# Substitutions in a nanobody designed against a DUF4258 domain-containing protein

Target, a DUF4258 domain-containing protein from Actinomycetes: MVMDSYLFVEKTYENLATSGIPPLAVTDVLYSTPTVRRHFGSSLQVAGQDRDGAWLAVALVEDDDDDTYTVTGARHLDDDEIDAITRIIEKEER

Starting nanobody, numbered sequentially along the chain: QVQLQESGGGLVQPGGSLRLSCAASGTNFNLNAMGWYRQAPGKERELVASIGVLGFTKYAESVEGRFTISRDNVKNTLYLQMNSLKPEDTAMYYCRDKDTGSWGQGTQVTVSS

The predicted pose of the binder on its target:
């Protein structure tokens, strides 16, 4: 079993405070199922729900070690984004 | 503070092409949903195209198949490639950071024979 490592650094907390998103909500998304994930080079974006059902996007950058990611920020998804993500999730579930 | 600067507008003949650019600073460009809007004289500002999380795009029906939104997260720049331009595409085009609600100052596109 291989688990990703997620790092929260001082800049992470500053960016989350600016977005009005508590670190716990980010943790909810990163460890929840279902989520949708996409890499853009060394960047990773994860979309999912926190424990209150709010849809969030989390941005991460991969450090030099594989499977280690620093959280750079998070935001709430808009309705169009939620529609797109939920369609993907529905197609992947049975 | 978020700053958005559009460029690339101009005068073009019907059927022509233009590429708009929007340079962004003071925002989390890689994460934020971004969009292009336009406003013709006497009309309300309308969404033209948006690009969001995981790179998902949406287009107004009037431009679908002719316009392409994209972004370069290294350069923090949003683009709108406009092909097969029509006179009804004439408008001021605005870049928007949809997460912060910030607008650019706009760039004029005029399609005239």

All structures and binding effects described here are computed predictions rather than laboratory measurements.

1. Q: Is changing the binder's glycine 52 to alanine, valine 53 to glutamine and phenylalanine 56 to isoleucine an upgrade? A: No, a large predicted downgrade, so the starting design remains the current lead. In CDR2, Val53 originally rests against the target's Ala57, Leu77, Glu81 and Ile85, and Phe56 against its helical Ala84, Ile85 and Ile88. The variant cannot be placed reliably, perhaps because it fits this mostly nonpolar surface poorly.

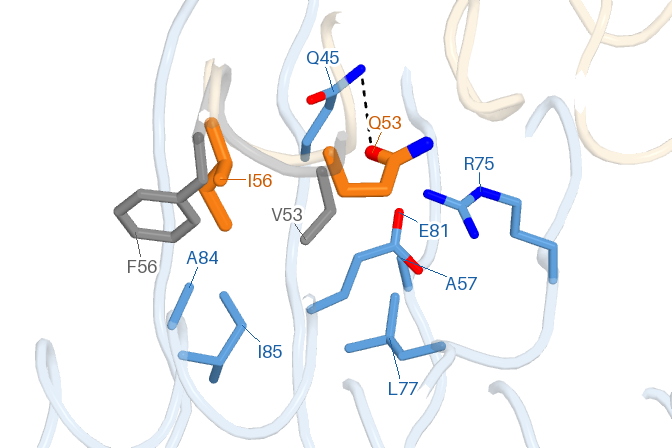
Valine 53 to glutamine and phenylalanine 56 to isoleucine, with old side chains gray, new ones orange, and target residues including Ala57 and Ile85 blue. Dashes in these pictures mark polar contacts in a single prediction; the text goes by what most predictions agree on, which may be fewer bonds.

2. Q: Is this binder improved by leucine 31 to arginine and alanine 33 to leucine? A: It appears not; predicted binding worsens sharply, and no dependable complex emerges. Leu31, in CDR1, lies on target strands at Ala57, Ala59 and Gly73 through Arg75, where another positive charge may be unwelcome.

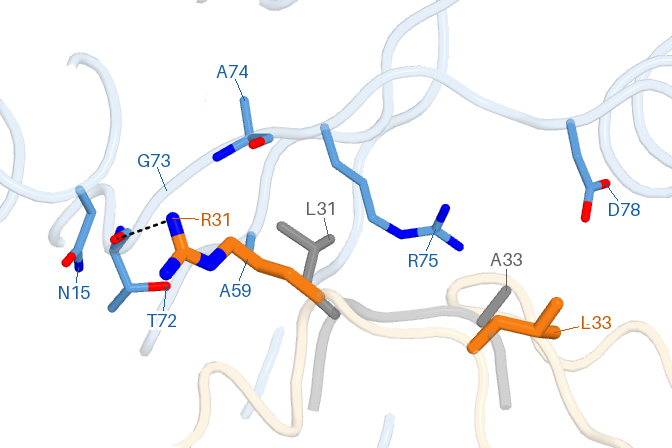
Leucine 31 to arginine and alanine 33 to leucine, with target Ala59 and Arg75.

3. Q: With alanine 33 to isoleucine, leucine 54 to phenylalanine and aspartate 99 to asparagine, would the complex be more or less stable? A: About equally stable, as modelled, so none is kept. Ile33 reaches target Glu81, and Phe54 reaches target Val46, Ala47 and Ala57. Possibly offsetting this, binder positions 53 and 54 lose backbone hydrogen bonds to target Glu81, Arg38 and Gln45.

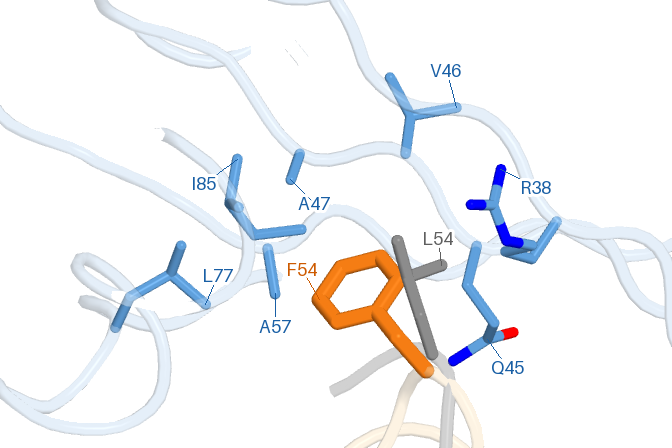
Leucine 54 to phenylalanine, with target Arg38, Gln45 and Ala47.

4. Q: Should the combination of valine 53 to asparagine, leucine 54 to phenylalanine and lysine 58 to histidine be avoided? A: Yes, predicted binding drops steeply, leaving the binder's placement uncertain. Phe54 is tolerated in variant 3, so likelier causes are polarity at position 53 or removal of Lys58's salt bridge to target Asp80.

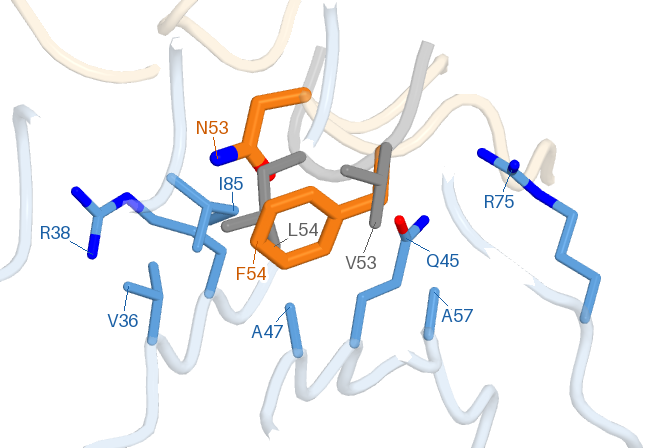
Leucine 54 to phenylalanine and valine 53 to asparagine, with target Gln45 and Ala57.

5. Q: Is changing leucine 31 to isoleucine, glycine 55 to aspartate and aspartate 99 to asparagine an upgrade? A: Yes, a predicted upgrade, and this becomes the current lead. Ile31 trades target Gly73 for Val58, keeping its backbone hydrogen bond to Arg75. Asp55 settles against target Phe40, and Asn99, in CDR3, gains a hydrogen bond to target Arg75. Any of these could contribute.

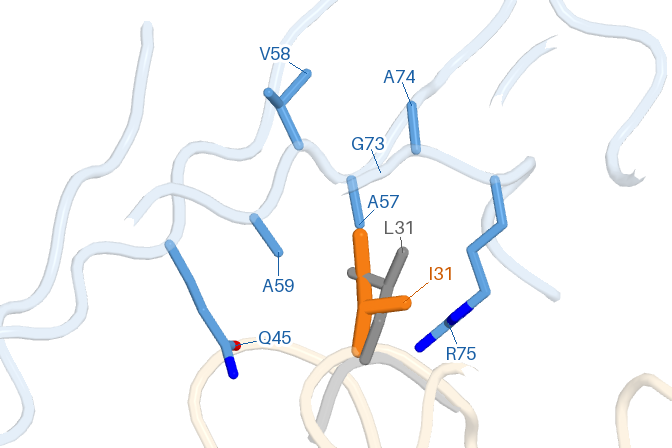
Leucine 31 to isoleucine, with target Val58, Gly73 and Arg75.

6. Q: Is the binder improved by isoleucine 31 to leucine, leucine 54 to tyrosine and phenylalanine 56 to arginine? A: It appears not; computed binding is far worse, with no trustworthy arrangement to inspect. The starting design accommodates Leu31, so suspicion falls on Tyr54's added bulk and hydroxyl, or on Arg56 bringing charge to the target's nonpolar Ala84, Ile85 and Ile88.

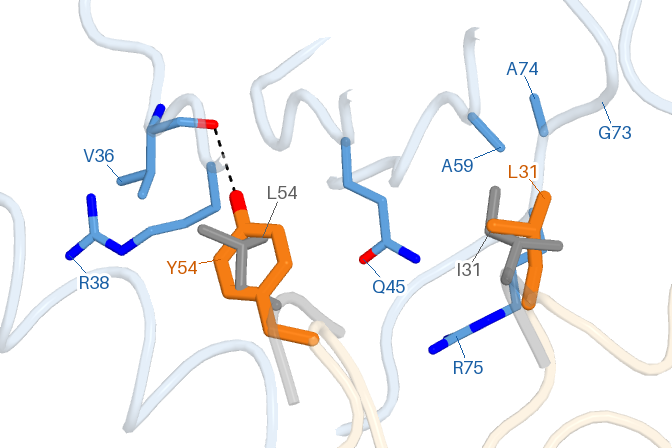
Isoleucine 31 to leucine and leucine 54 to tyrosine, with target Val36 and Ala59.

7. Q: Would asparagine 30 to serine, leucine 54 to aspartate and aspartate 55 to glutamate make the complex more or less stable? A: Much less stable, by prediction, and its geometry is unclear. Leu54 covers target Val36, Arg38 and Gln45, and burying a carboxylate there could be costly despite the nearby arginine.

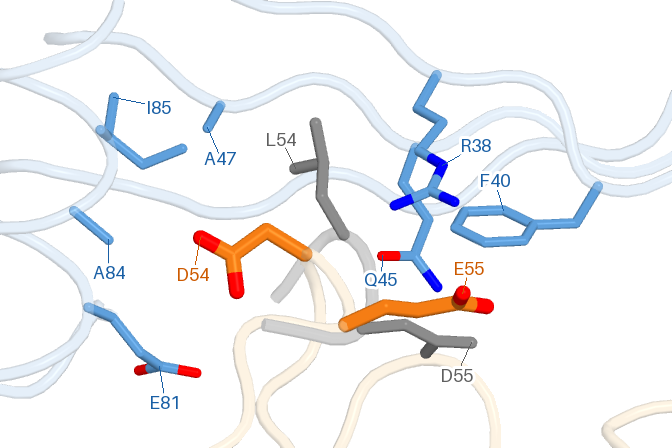
Leucine 54 to aspartate and aspartate 55 to glutamate, overlaid on the current lead's pose, with target Arg38 and Phe40.

8. Q: Should alanine 33 to methionine, glycine 52 to valine and asparagine 99 to aspartate be avoided as a set? A: Yes, modelled binding falls a long way. Val52 meets target Glu81, but Met33 only grazes the surface and Asp99 lacks the hydrogen bond to target Arg75. Phe56 also leaves target Ala84 and Ile85, suggesting that the added bulk displaces CDR2.

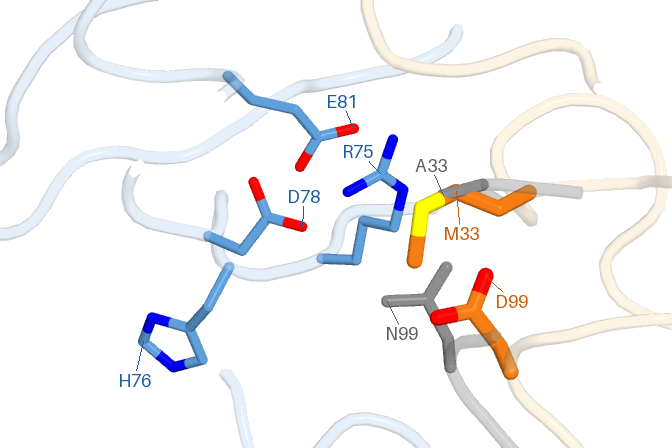
Asparagine 99 to aspartate and alanine 33 to methionine, with target Arg75 and Glu81.

9. Q: Is changing leucine 54 to tryptophan, aspartate 55 to proline and phenylalanine 56 to histidine an upgrade? A: No, a severe predicted downgrade. Without a reliable structure, the reasons are conjecture: tryptophan may crowd target Val36 and Arg38, proline may distort CDR2, and histidine may be too polar for the target helix.

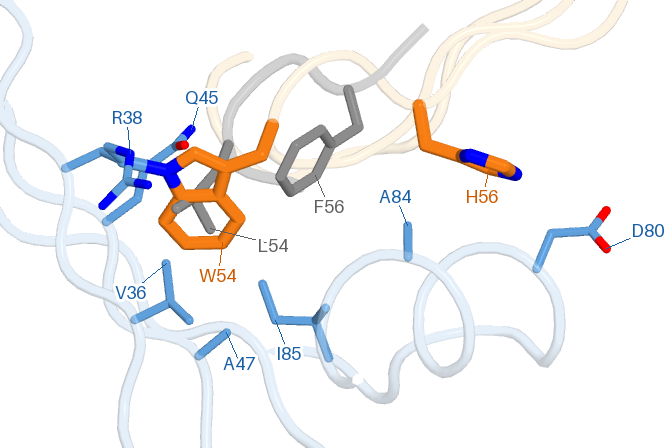
Leucine 54 to tryptophan and phenylalanine 56 to histidine, with target Arg38 and Ile85.

10. Q: Is the binder improved by asparagine 30 to glutamine, alanine 33 to isoleucine and leucine 54 to phenylalanine? A: It appears so; predicted binding improves, and all three enter the current lead. Gln30 adds contact with target Ala59, Ile33 with target Glu81, and Phe54 with target Ala47 and Ile85. Elsewhere, Asn28 gains hydrogen bonds to target Ser19 and Ala74, while Val53 loses target Leu77, Ile85 and its hydrogen bond to Glu81. Ile33 and Phe54 also appear in neutral variant 3, so Gln30 or the surrounding sequence may matter.

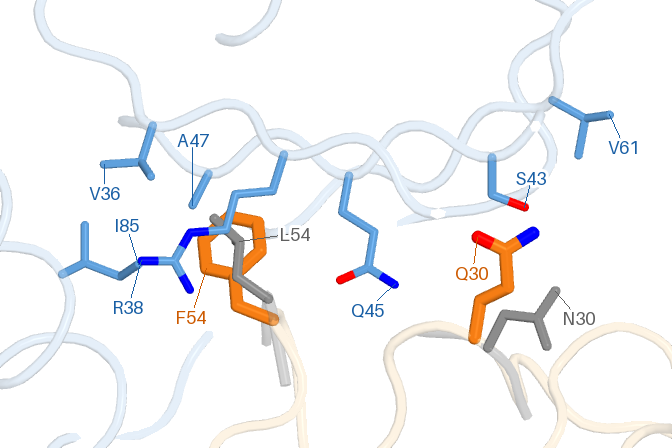
Leucine 54 to phenylalanine and asparagine 30 to glutamine, with target Gln45, Ala47 and Ile85.

11. Q: If valine 53 to methionine and phenylalanine 54 to leucine go in, is the complex more or less stable? A: Less stable, as computed. Met53 reaches target Val46 and Leu77, but Leu54 gives up target Ala47 and Ile85, and the binder's Asn28 loses its hydrogen bonds. The aromatic ring may fill this site better.

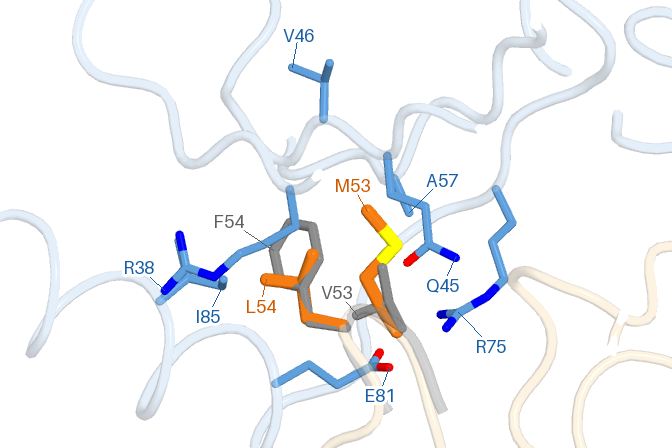
Phenylalanine 54 to leucine and valine 53 to methionine, with target Val46 and Ile85.

12. Q: Should isoleucine 33 to valine, lysine 58 to arginine and asparagine 99 to glycine be avoided together? A: Yes, expected binding drops greatly. Arg58 preserves the salt bridge to target Asp80, so the smaller side chains seem more responsible. Val33 only brushes target Glu81, and Gly99 loses hold of target Arg75.

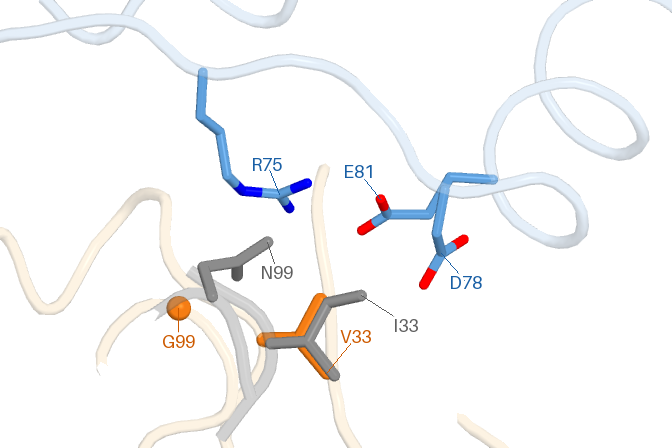
Isoleucine 33 to valine and asparagine 99 to glycine, with target Arg75 and Glu81.

13. Q: Is changing isoleucine 33 to tyrosine, aspartate 55 to proline and asparagine 99 to arginine an upgrade? A: No, a major computed downgrade, with no credible binding mode. Arg99 may repel target Arg75, Tyr33 may crowd target Glu81, and Pro55 may strain its loop.

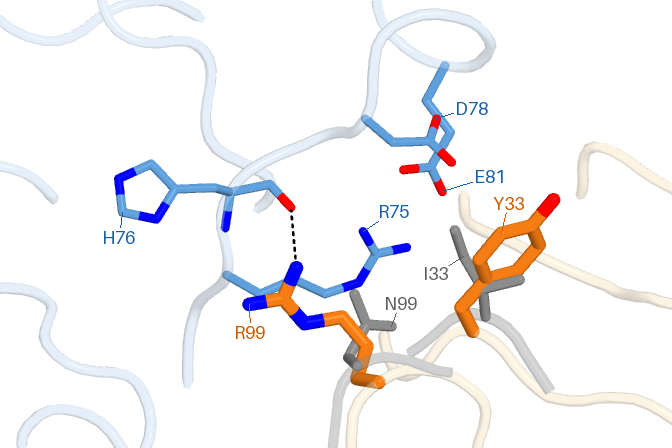
Isoleucine 33 to tyrosine and asparagine 99 to arginine, with target Arg75 and Glu81.

14. Q: Is the binder improved by glycine 52 to alanine and valine 53 to isoleucine? A: It appears so; modelled binding strengthens, making this the current lead. Ala52 now leans on target Glu81, while Ile53 recovers target Leu77 and the backbone hydrogen bond to Glu81. Ile33 also gains contact with target Arg75. Each substitution adds one carbon, plausibly filling space without crowding. Variant 1 also contains Ala52, so its decline probably involves its other substitutions.

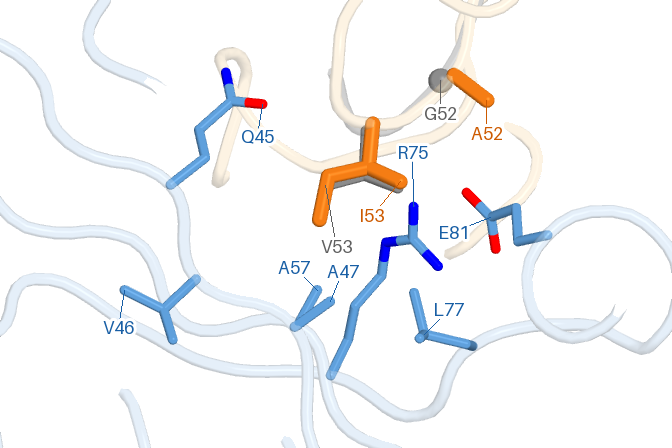
Valine 53 to isoleucine and glycine 52 to alanine, with target Leu77 and Glu81.

15. Q: Would isoleucine 31 to methionine, asparagine 32 to aspartate and aspartate 55 to tyrosine leave the complex more or less stable? A: Less stable, by prediction. Like their predecessors, Asp32 skims target Arg75 and Tyr55 rests on target Phe40. The cost may come from Met31 losing target Gln45, Ala57 and Val58, and from Asn99 losing its hydrogen bond to target Arg75.

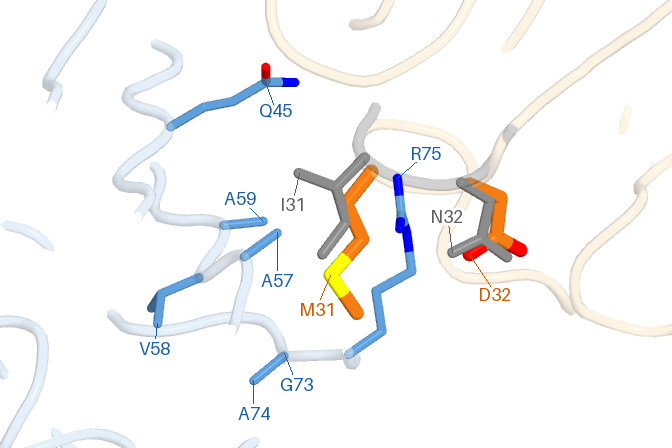
Isoleucine 31 to methionine and asparagine 32 to aspartate, with target Ala57, Val58 and Arg75.

16. Q: Should pairing isoleucine 31 to leucine with phenylalanine 54 to tyrosine be avoided? A: Yes, predicted binding is much weaker. Tyr54 hydrogen bonds to the target backbone at Val36, Gln45 and Ala47, but Leu31 loses target Gln45 and Val58, and Asn99 its bond to target Arg75. These mixed changes do not readily explain so large a decline.

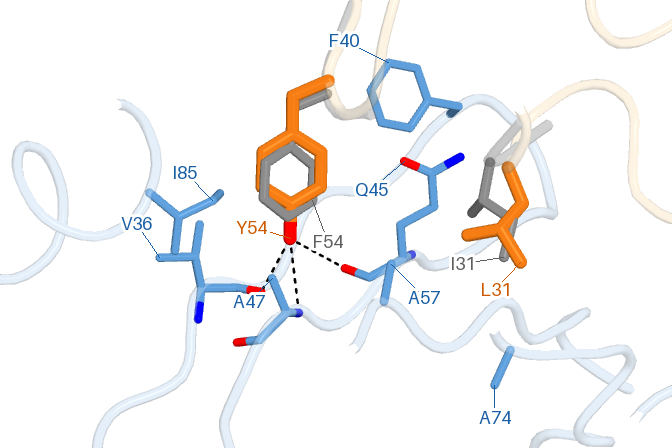
Phenylalanine 54 to tyrosine and isoleucine 31 to leucine, with target Val36, Gln45 and Ala47.

17. Q: Is changing asparagine 28 to glycine, isoleucine 31 to glutamate and isoleucine 33 to valine an upgrade? A: No, a large modelled downgrade. Gly28 forfeits only glancing contacts, but Glu31 loses target Gln45, Ala57, Val58 and Ala74, and Val33 scarcely reaches target Arg75 and Glu81. Lys98's salt bridge to target Asp78 and Asn99's hydrogen bond to target Arg75 also disappear. Charge probably suits position 31 poorly.

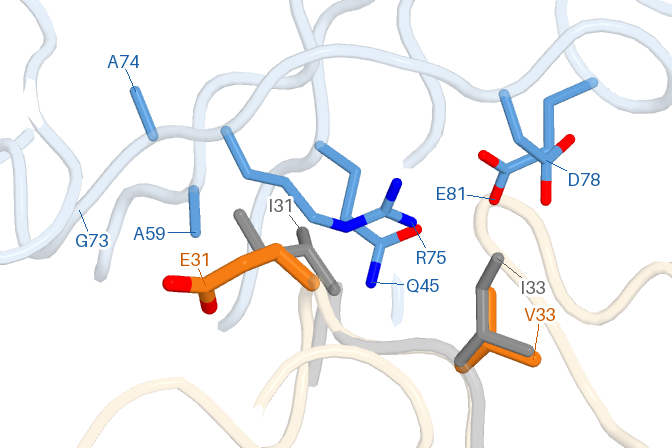
Isoleucine 31 to glutamate and isoleucine 33 to valine, with target Ala59, Arg75 and Glu81.

The best design overall is variant 14, which carries forward the substitutions of variants 5 and 10 and is predicted to bind far better than the starting nanobody: QVQLQESGGGLVQPGGSLRLSCAASGTNFQINIMGWYRQAPGKERELVASIAIFDFTKYAESVEGRFTISRDNVKNTLYLQMNSLKPEDTAMYYCRDKNTGSWGQGTQVTVSS

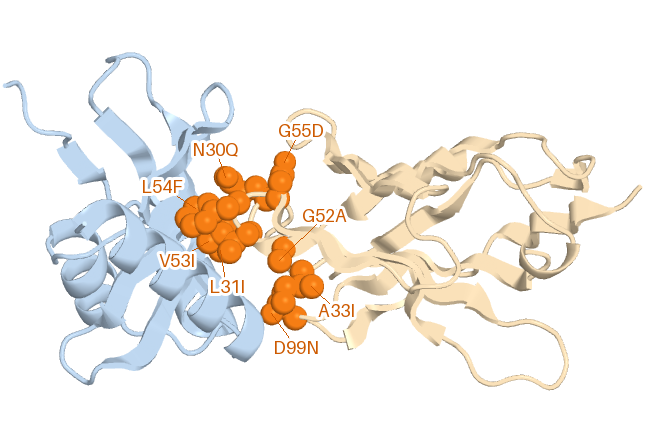
The final complex, with the target pale blue, the binder pale orange, and side chains that differ from the start as orange spheres.

Against this target, the predictions favor closely fitting nonpolar side chains in CDR1 and CDR2, though no substitution is tested alone. Isoleucine suits binder position 31, on the target strands around Ala57 to Ala59 and Ala74. It also suits position 33, against target Arg75 and Glu81, and position 53, against target Ala57 and Leu77, with a small alanine at 52. Phenylalanine is favored at 54, spanning target Val36, Ala47 and Ile85, and at 56, on the target helix.

Around this core, the favored design places Gln30 by target Gln45 and Ala59, Asp55 on target Phe40, and Asn99 in a hydrogen bond with target Arg75. Lys58 and Lys98 pair with target Asp80 and Asp78. The predictions disfavor combinations that put charge at binder position 31, polar side chains at 53 or 56, tyrosine, tryptophan or aspartate at 54, or proline at 55, as well as those that give up Asn99's hydrogen bond.